# Reading the interface between a minibinder and a PIN domain protein

The starting design is an 83-residue helical minibinder that rests mainly on its helices 1 and 4 against a PIN domain-containing protein from Streptomycetaceae. Every structure and outcome here is a computed prediction, unverified by experiment.

Target: MQRITTAYQDLRHPRRSFARTIARTGPYRDLVGELGSLAELVDDTDIDCDVCFSYLLEAAVPVLVRISMVGPYAVLARAGQDGRIELITGDRDCRSDLERSALHVLLRHQVMVLSADQLEHPVALDLPEIDRPTVHHALFSPEDGIRPW

Starting binder: MKNNFTKEEMIEKQMKWYSSDPKVSSFFEKLAKADPEDREEVLEELFEELLEEDDDDDEEDIESLLAFIGIDLQVFDYLFEED

Predicted complex (target, then binder):
């Protein structure tokens, strides 16, 4: 526990060498390539603060994809024009072919797409500067993320 | 398409995710199937094995990998609600 907590003690500044190692070894290389075949893909990853890769699929209604560096977990969402973020966790949530295709790419690669309830679940971690750490904080970002979590 | 994978399916994906090294690829499976009280010992054994065989002798990267695996296992246990 102490060693794990020490490695994660500053979620705002995760170790860049490990994040770059994961990016270079390519556990998500084929997955990200498939996402890029669906639409123009903008890499919006904040490697200084987050422990996830973040991508924007450009469209009339953009699709946001976050894929954890910690494990094969993802957040999939549509970005509304009013700035609201709506999570997509199943076919019934999809409103476009792009959204459905992105979901299916993630699931074909056995990346689990997490729901709001799962992301908000507390974790028994001692993360610096986070009072009540959640699954979202542990797997993706120290920020109050895509939706206030 | 369902967004519900079995525990066994996720273990298989995790093995491929962490490394192409057969020893490291089986690491997650051993930890996921071990009782939580035994996981610290399993982590130490794998850390020692990685240091003995790793030509990329970067202890910091190995510690970060072990930390991510430990965090992943806590979330994994919650998501599948087992031991």
């Amino acid at each position: 526990m102490q060693r794990i907590t020490t490695a994660y003690q500053d979620l705002r500044h995760p170790r860049r060498s490990f994040a770059r190692t994961i990016a270079r070894t390519g556990p998500y290389r084929d997955l990200v390539g498939e996402l890029g075949s669906l639409a123009e893909l903008v890499d919006d990853t904040d490697i200084d603060c987050d422990v996830c890769f973040s991508y924007l699929l450009e469209a009339a209604v953009p699709v946001l994809v976050r894929i954890s560096m910690v494990g094969p977990y993802a957040v999939l969402a549509r970005a509304g024009q009013d700035g609201r973020i709506e999570l997509i966790t199943g076919d019934r949530d999809c409103r476009s072919d792009l959204e459905r295709s992105a979901l299916h790419v993630l699931l074909r690669h056995q990346v689990m797409v997490l729901s709001a309830d799962q992301l908000e679940h507390p974790v028994a971690l001692d993360l610096p500067e986070i009072d009540r750490p959640t699954v979202h904080h542990a797997l993706f970002s120290p920020e109050d993320g895509i939706r206030p979590w | 398409m369902k967004n519900n994978f079995t525990k066994e399916e996720m273990i298989e994906k995790q093995m491929k995710w962490y490394s192409s090294d057969p020893k490291v690829s089986s690491f997650f499976e051993k930890l996921a199937k071990a009782d939580p009280e035994d996981r610290e010992e399993v982590l130490e054994e794998l850390f020692e094995e990685l240091l003995e065989e790793d030509d990329d002798d970067d202890e910091e990267d190995i510690e970060s990998l072990l930390a991510f695996i430990g965090i992943d296992l806590q979330v994994f246990d919650y998501l599948f609600e087992e031991d």

The binder's N-terminal loop lies along target L107 to V113. Helix 1 crosses target M69 to Y73, while helix 4 runs from target R15 and F18 toward L114 and Q118. Substitutions always refer to the binder, and each mutant is compared with the baseline, the best design so far.

## The faces of helices 4 and 1

If F76L+L79E is introduced, binding is predicted to weaken. The mutant has no reliable pose, so its contacts are unknown. Binder F76 only grazes target Y73, but L79 nestles among target Y73, M112, L114 and Q118, a largely nonpolar spot where a carboxylate is probably costly.

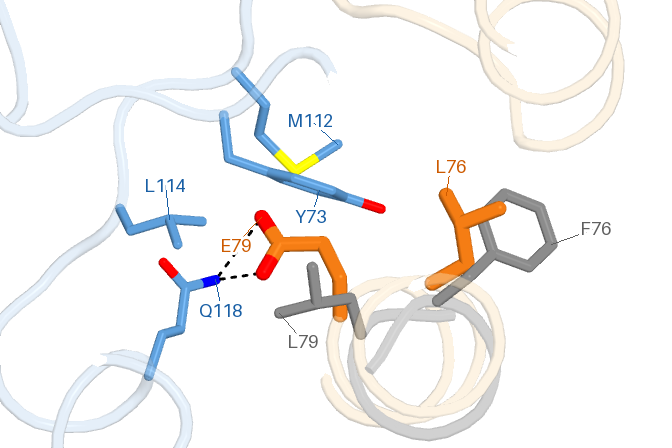
L79E and F76L near target Y73, M112, L114 and Q118, with old side chains gray, new ones orange and target residues blue. The close-ups each come from a single predicted structure, whose polar contacts are dashed; only those that persist from model to model count as bonds in the text.

With K13Q+L66E in place, the binder appears to match the baseline. Q13 keeps the lysine's contacts with target P72 and Q110 and its hydrogen bond to the H109 backbone, suggesting the charge is dispensable. E66 newly reaches target R3 without evident benefit, and neither substitution is kept.

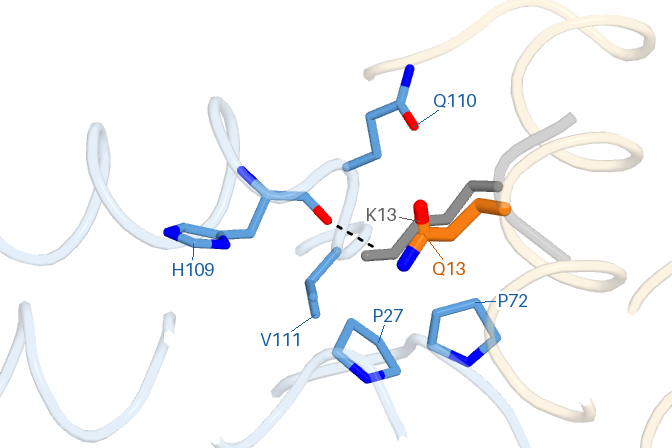
K13Q beside target P72, H109 and Q110.

After F5D+I71W+Y78W, the binder is expected to lose affinity, and it cannot be placed with confidence. Aspartate puts a charge where binder F5 meets target L107, Q110 and M112. Tryptophan may crowd I71's niche among target Y8, V70, L125 and A138, or Y78's spot against target Q118 and H121.

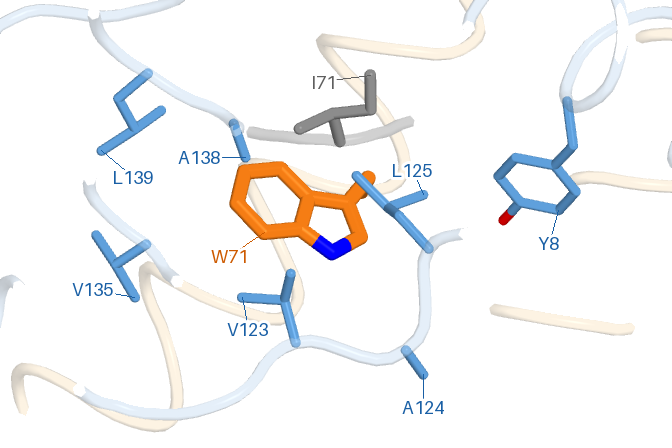
I71W among target Y8, L125, A138 and L139.

In the E9Y+Y18V+L65I mutant, the modelled interaction is weakened, again without a dependable pose. Valine cannot make binder Y18's hydrogen bond to the target V70 backbone. Both new β-branched residues also suit helices less well, including I65, which replaces a leucine resting on target F18. Binder E9 has little contact to lose.

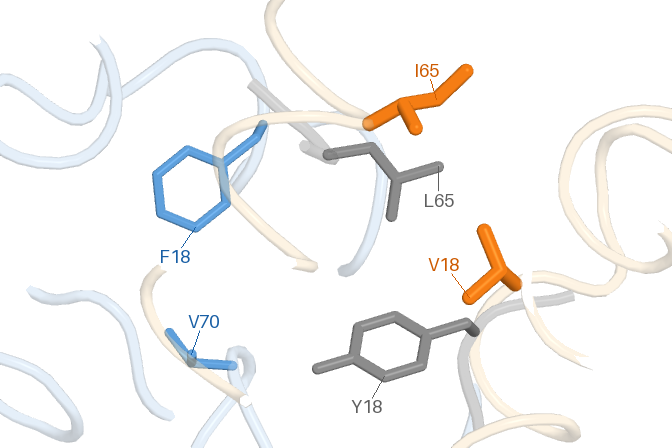
Y18V and L65I near target F18 and V70.

## The start of helix 4 and the N-terminal loop

The model suggests that D61E+E63D leaves affinity higher than before. Both original residues only skim the target. The longer E61 now reaches target S17, and the shorter D63 forms a salt bridge with target R3. Charge is unchanged, so better placement of the carboxylates is a plausible cause. This becomes the baseline.

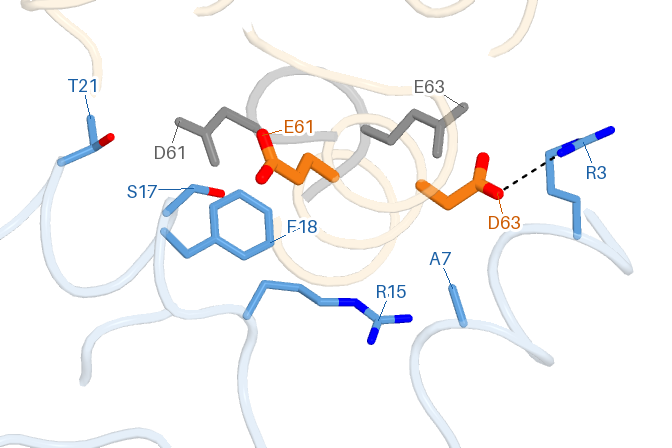
E63D and D61E with target R3, A7, S17 and T21.

If M1S+Q14N is introduced, binding is predicted to improve, and both are carried forward. S1 gives up methionine's contacts with target H104, L107 and R108, while N14 stays on target P72 but loses the hydrogen bond to Y73. The loop shifts so that binder N3 bonds to target Q118 and N4 to the V113 backbone. A similar shift accompanies the neutral K13Q+L66E, so the contacts don't readily explain the gain.

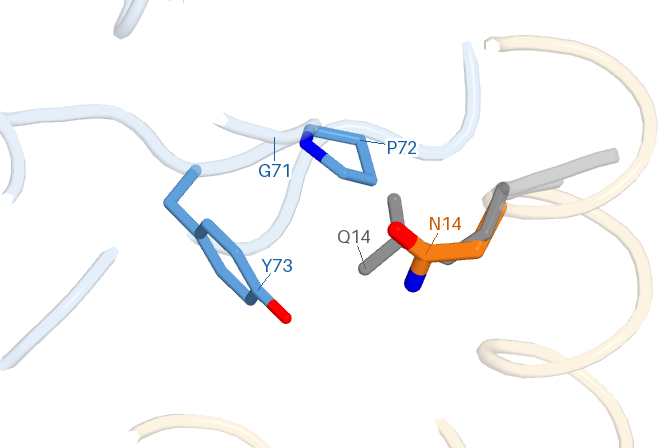
Q14N beside target P72 and Y73.

With F5Y+F68L in place, the binder appears to underperform the baseline badly. Of F5's partners, target L107, Q110, V111 and M112, Y5 retains only M112. L68 keeps target F18 and V70 and gains I22, but loses L11 and M69. Either the added hydroxyl or the missing ring could spoil the hydrophobic fit.

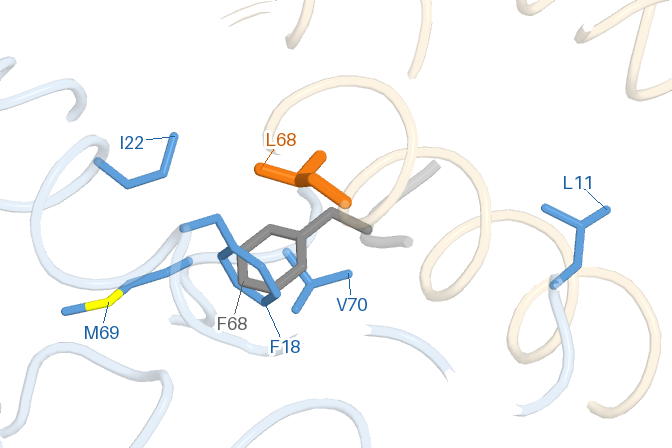
F68L among target L11, F18, I22, M69 and V70.

## Helix 1 and the surrounding contacts

After E9Q+W17H+L66V, the binder is expected to gain affinity, making this the new baseline. Q9 and V66 only brush the target. H17 gives up tryptophan's reach to target I22 and P27, but hydrogen-bonds to Y28 and to the backbone of M69 instead of V70. A small ring that both donates and accepts hydrogen bonds seems well suited here, though it is not tested alone.

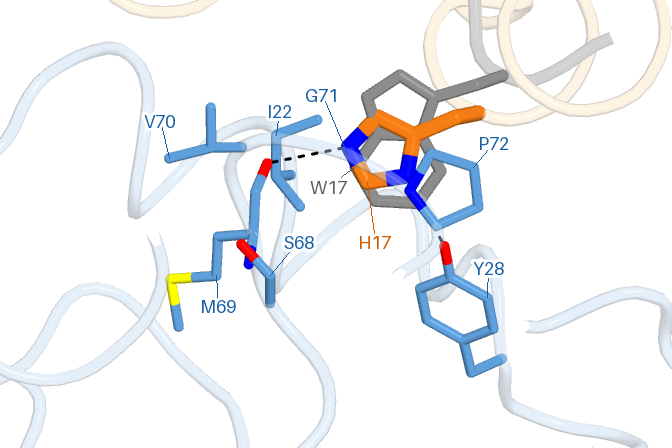
W17H beside target Y28, M69, V70 and G71.

In the F5I+H17F+S64D mutant, the modelled interaction is greatly weakened. F17 reaches target I22 and P27 but cannot make histidine's hydrogen bonds, and I5 loses target L107. D64 trades a hydrogen bond to the target F18 backbone for a salt bridge with R15, which does not rescue the combination.

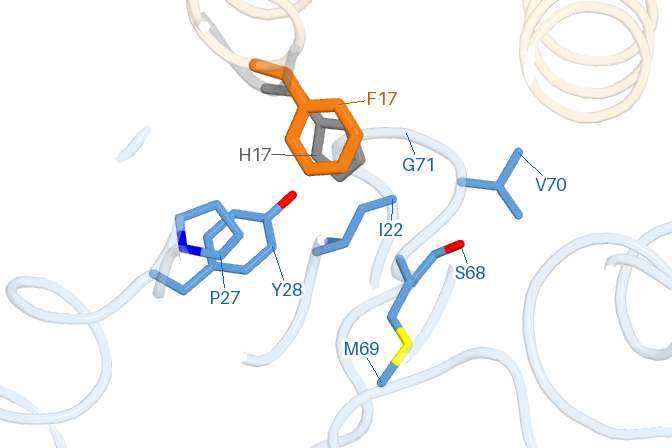
H17F among target I22, P27, Y28 and M69.

The model suggests that M10F+S20N+D63F leaves affinity far lower than before. F10 meets target Y73 instead of P72 and M112, perhaps because a rigid ring cannot follow methionine's path. F63 still touches target R3 but forfeits the salt bridge. N20 contacts target T25 just as serine does.

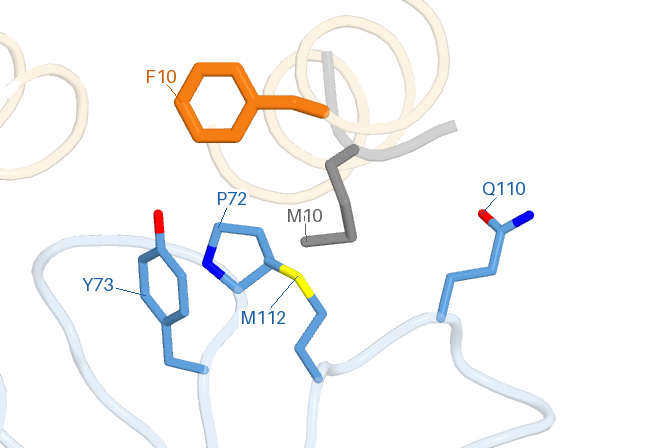
M10F near target P72, Y73 and M112.

If F5I+L79F is introduced, binding is predicted to weaken sharply, with no trustworthy pose. Phenylalanine preserves the hydrophobicity of binder L79, so any harm there would probably come from its shape against target Y73, L114 and Q118. This pair cannot separate that from the effect of F5I.

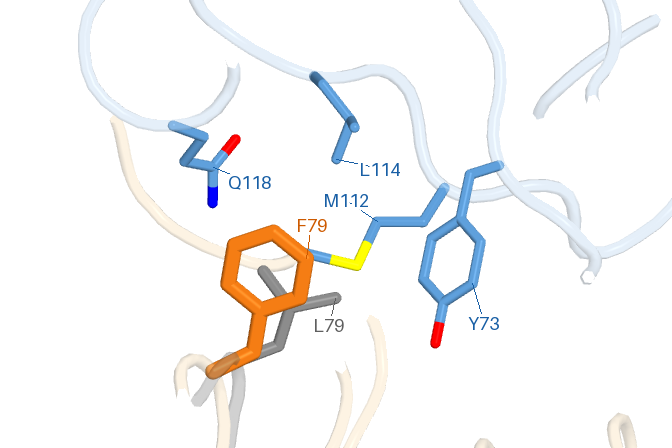
L79F against target Y73, M112, L114 and Q118.

With K2S+F5I+H17F in place, the binder appears to fall far short of the baseline. S2 adds a hydrogen bond to the target T89 backbone, but I5 again loses target L107, and F17 again lacks the bonds to target Y28 and M69. So far, F5I and H17F both remain suspects.

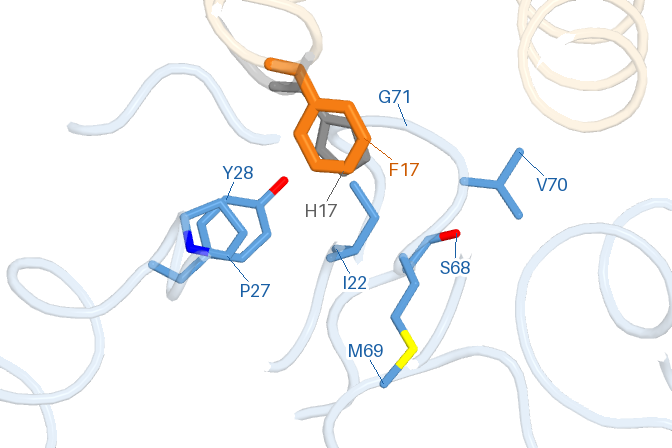
H17F beside target Y28, M69, V70 and G71.

## Along helix 4 and the flanking loops

After K13N+I71L+Y78D, the binder is expected to lose much of its affinity. N13 bonds to the backbone of target Q110 rather than H109. L71 loses target Y8, and D78 keeps target H121 but not Q118. Replacing a broad aromatic face with a short acid is a plausible cost, although all three may contribute.

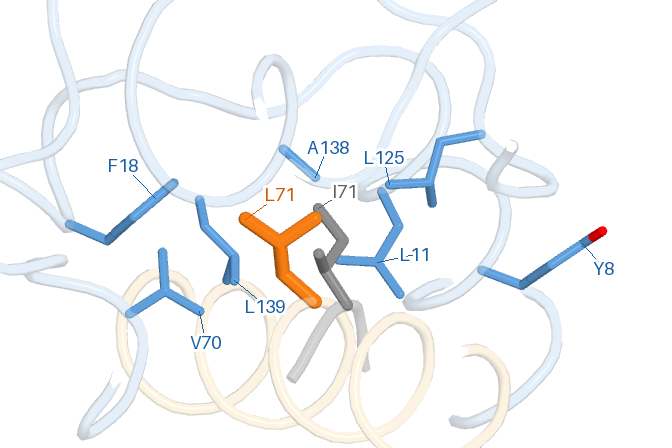
I71L among target Y8, V70, L125 and A138.

In the N4R+E61P+F76V mutant, the modelled interaction is much weakened and the pose is uncertain. In the baseline, binder N4 bonds to the target V113 backbone and E61 to target T21. Proline cannot keep the latter bond and may distort helix 4, while V76 removes bulk from a position with little target contact.

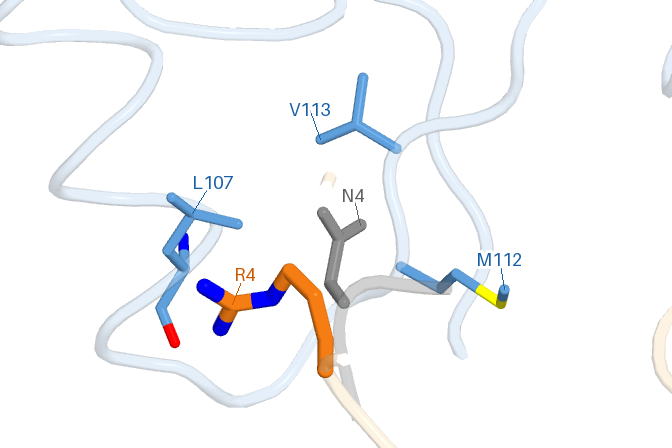
N4R near target L107, M112 and V113.

The model suggests that E60R+D63Y+V75P leaves affinity far lower, with no convincing placement. R60 brings positive charge near target R15, and Y63 removes the acid paired with target R3. P75 probably disrupts the helix where valine meets target V135 and L139.

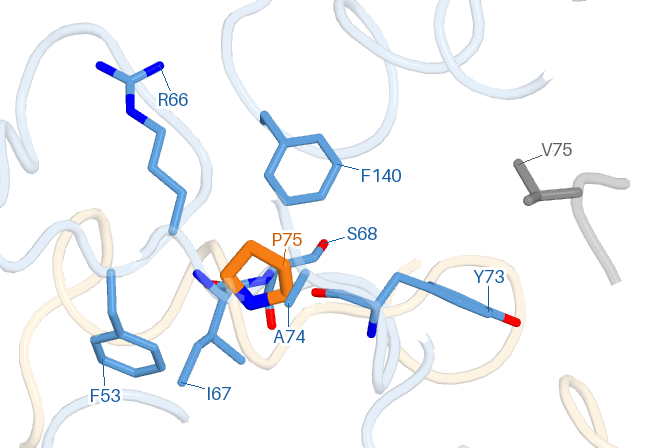
V75P laid onto the earlier design's pose, near target S68, Y73, A74 and F140.

If F5I+S20G+D21F is introduced, binding is predicted to improve, and all three are kept. Binder D21 has no lasting contact, whereas F21 covers target F18, T21 and I22. That new hydrophobic contact is the likeliest source of the gain, perhaps helped by the flexibility of G20, which loosens its hold on target T25.

Binder I5 again misses target L107, and binder N4 lets go of the target, so neither loss rules out a predicted gain. This shifts suspicion in the earlier F5I mutants toward H17F and L79F, without proving it.

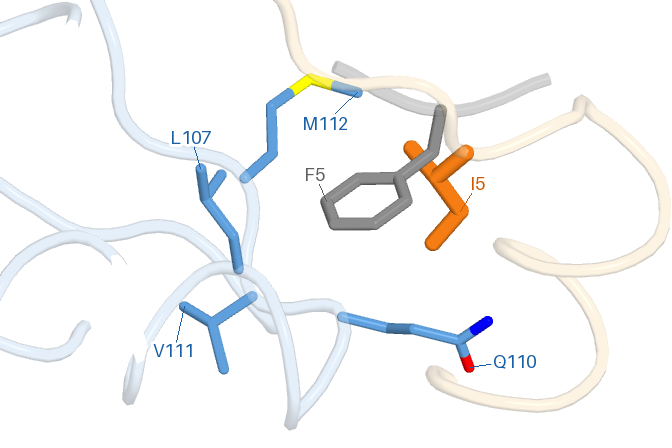
F5I beside target L107, Q110 and M112.

With N3I+I71V in place, the binder appears to match the baseline, which stays unchanged. I3 remains against target M112 but loses the hydrogen bond to the V113 backbone. V71 keeps target L125 and exchanges Y8 for A138. Losing Y8 is therefore probably not enough to explain the earlier I71L mutant.

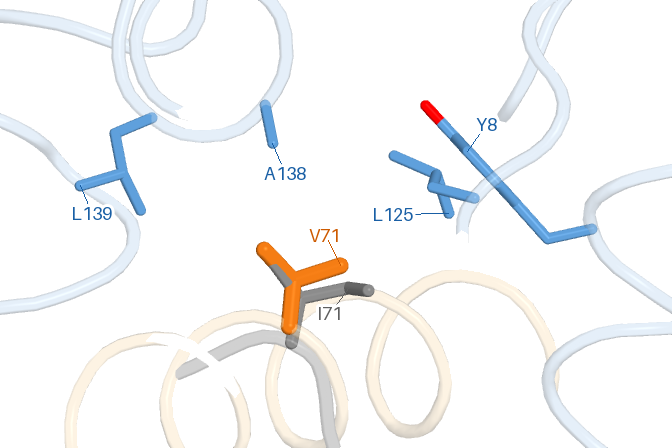
I71V among target Y8, L125 and A138.

## The whole interface

The best design carries M1S+F5I+E9Q+Q14N+W17H+S20G+D21F+D61E+E63D+L66V. Its modelled interface is confident, and it is predicted to bind far better than the start.

Final binder: SKNNITKEQMIEKNMKHYSGFPKVSSFFEKLAKADPEDREEVLEELFEELLEEDDDDDEEEIDSLVAFIGIDLQVFDYLFEED

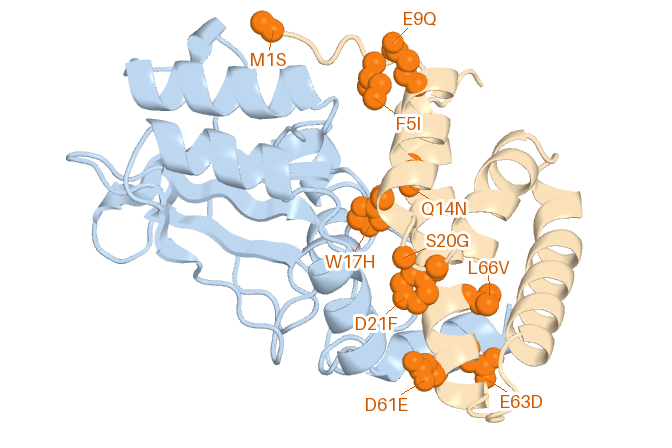
The final complex, with the target pale blue, the binder pale orange and side chains that differ from the start as orange spheres.

Since substitutions come in groups, preferences at single positions are inferences. The predictions favor hydrophobic cover of the target's F18 patch by binder F21, L65 and F68. Along helix 4, they favor isoleucine or valine at 71 against target L125, valine at 75 against V135 and L139, tyrosine at 78 against Q118 and H121, and leucine at 79 against Y73 and L114. Target M112 suits methionine at binder position 10 and isoleucine or phenylalanine at 5.

For polar contacts, they favor histidine at 17 for target Y28 and the M69 backbone, tyrosine at 18 for the V70 backbone, and acids at 60, 61 and 63 facing target R15, S17 and R3. They disfavor prolines in helix 4, aromatics replacing binder H17 or D63, and charge or extra bulk at binder positions 5 and 79.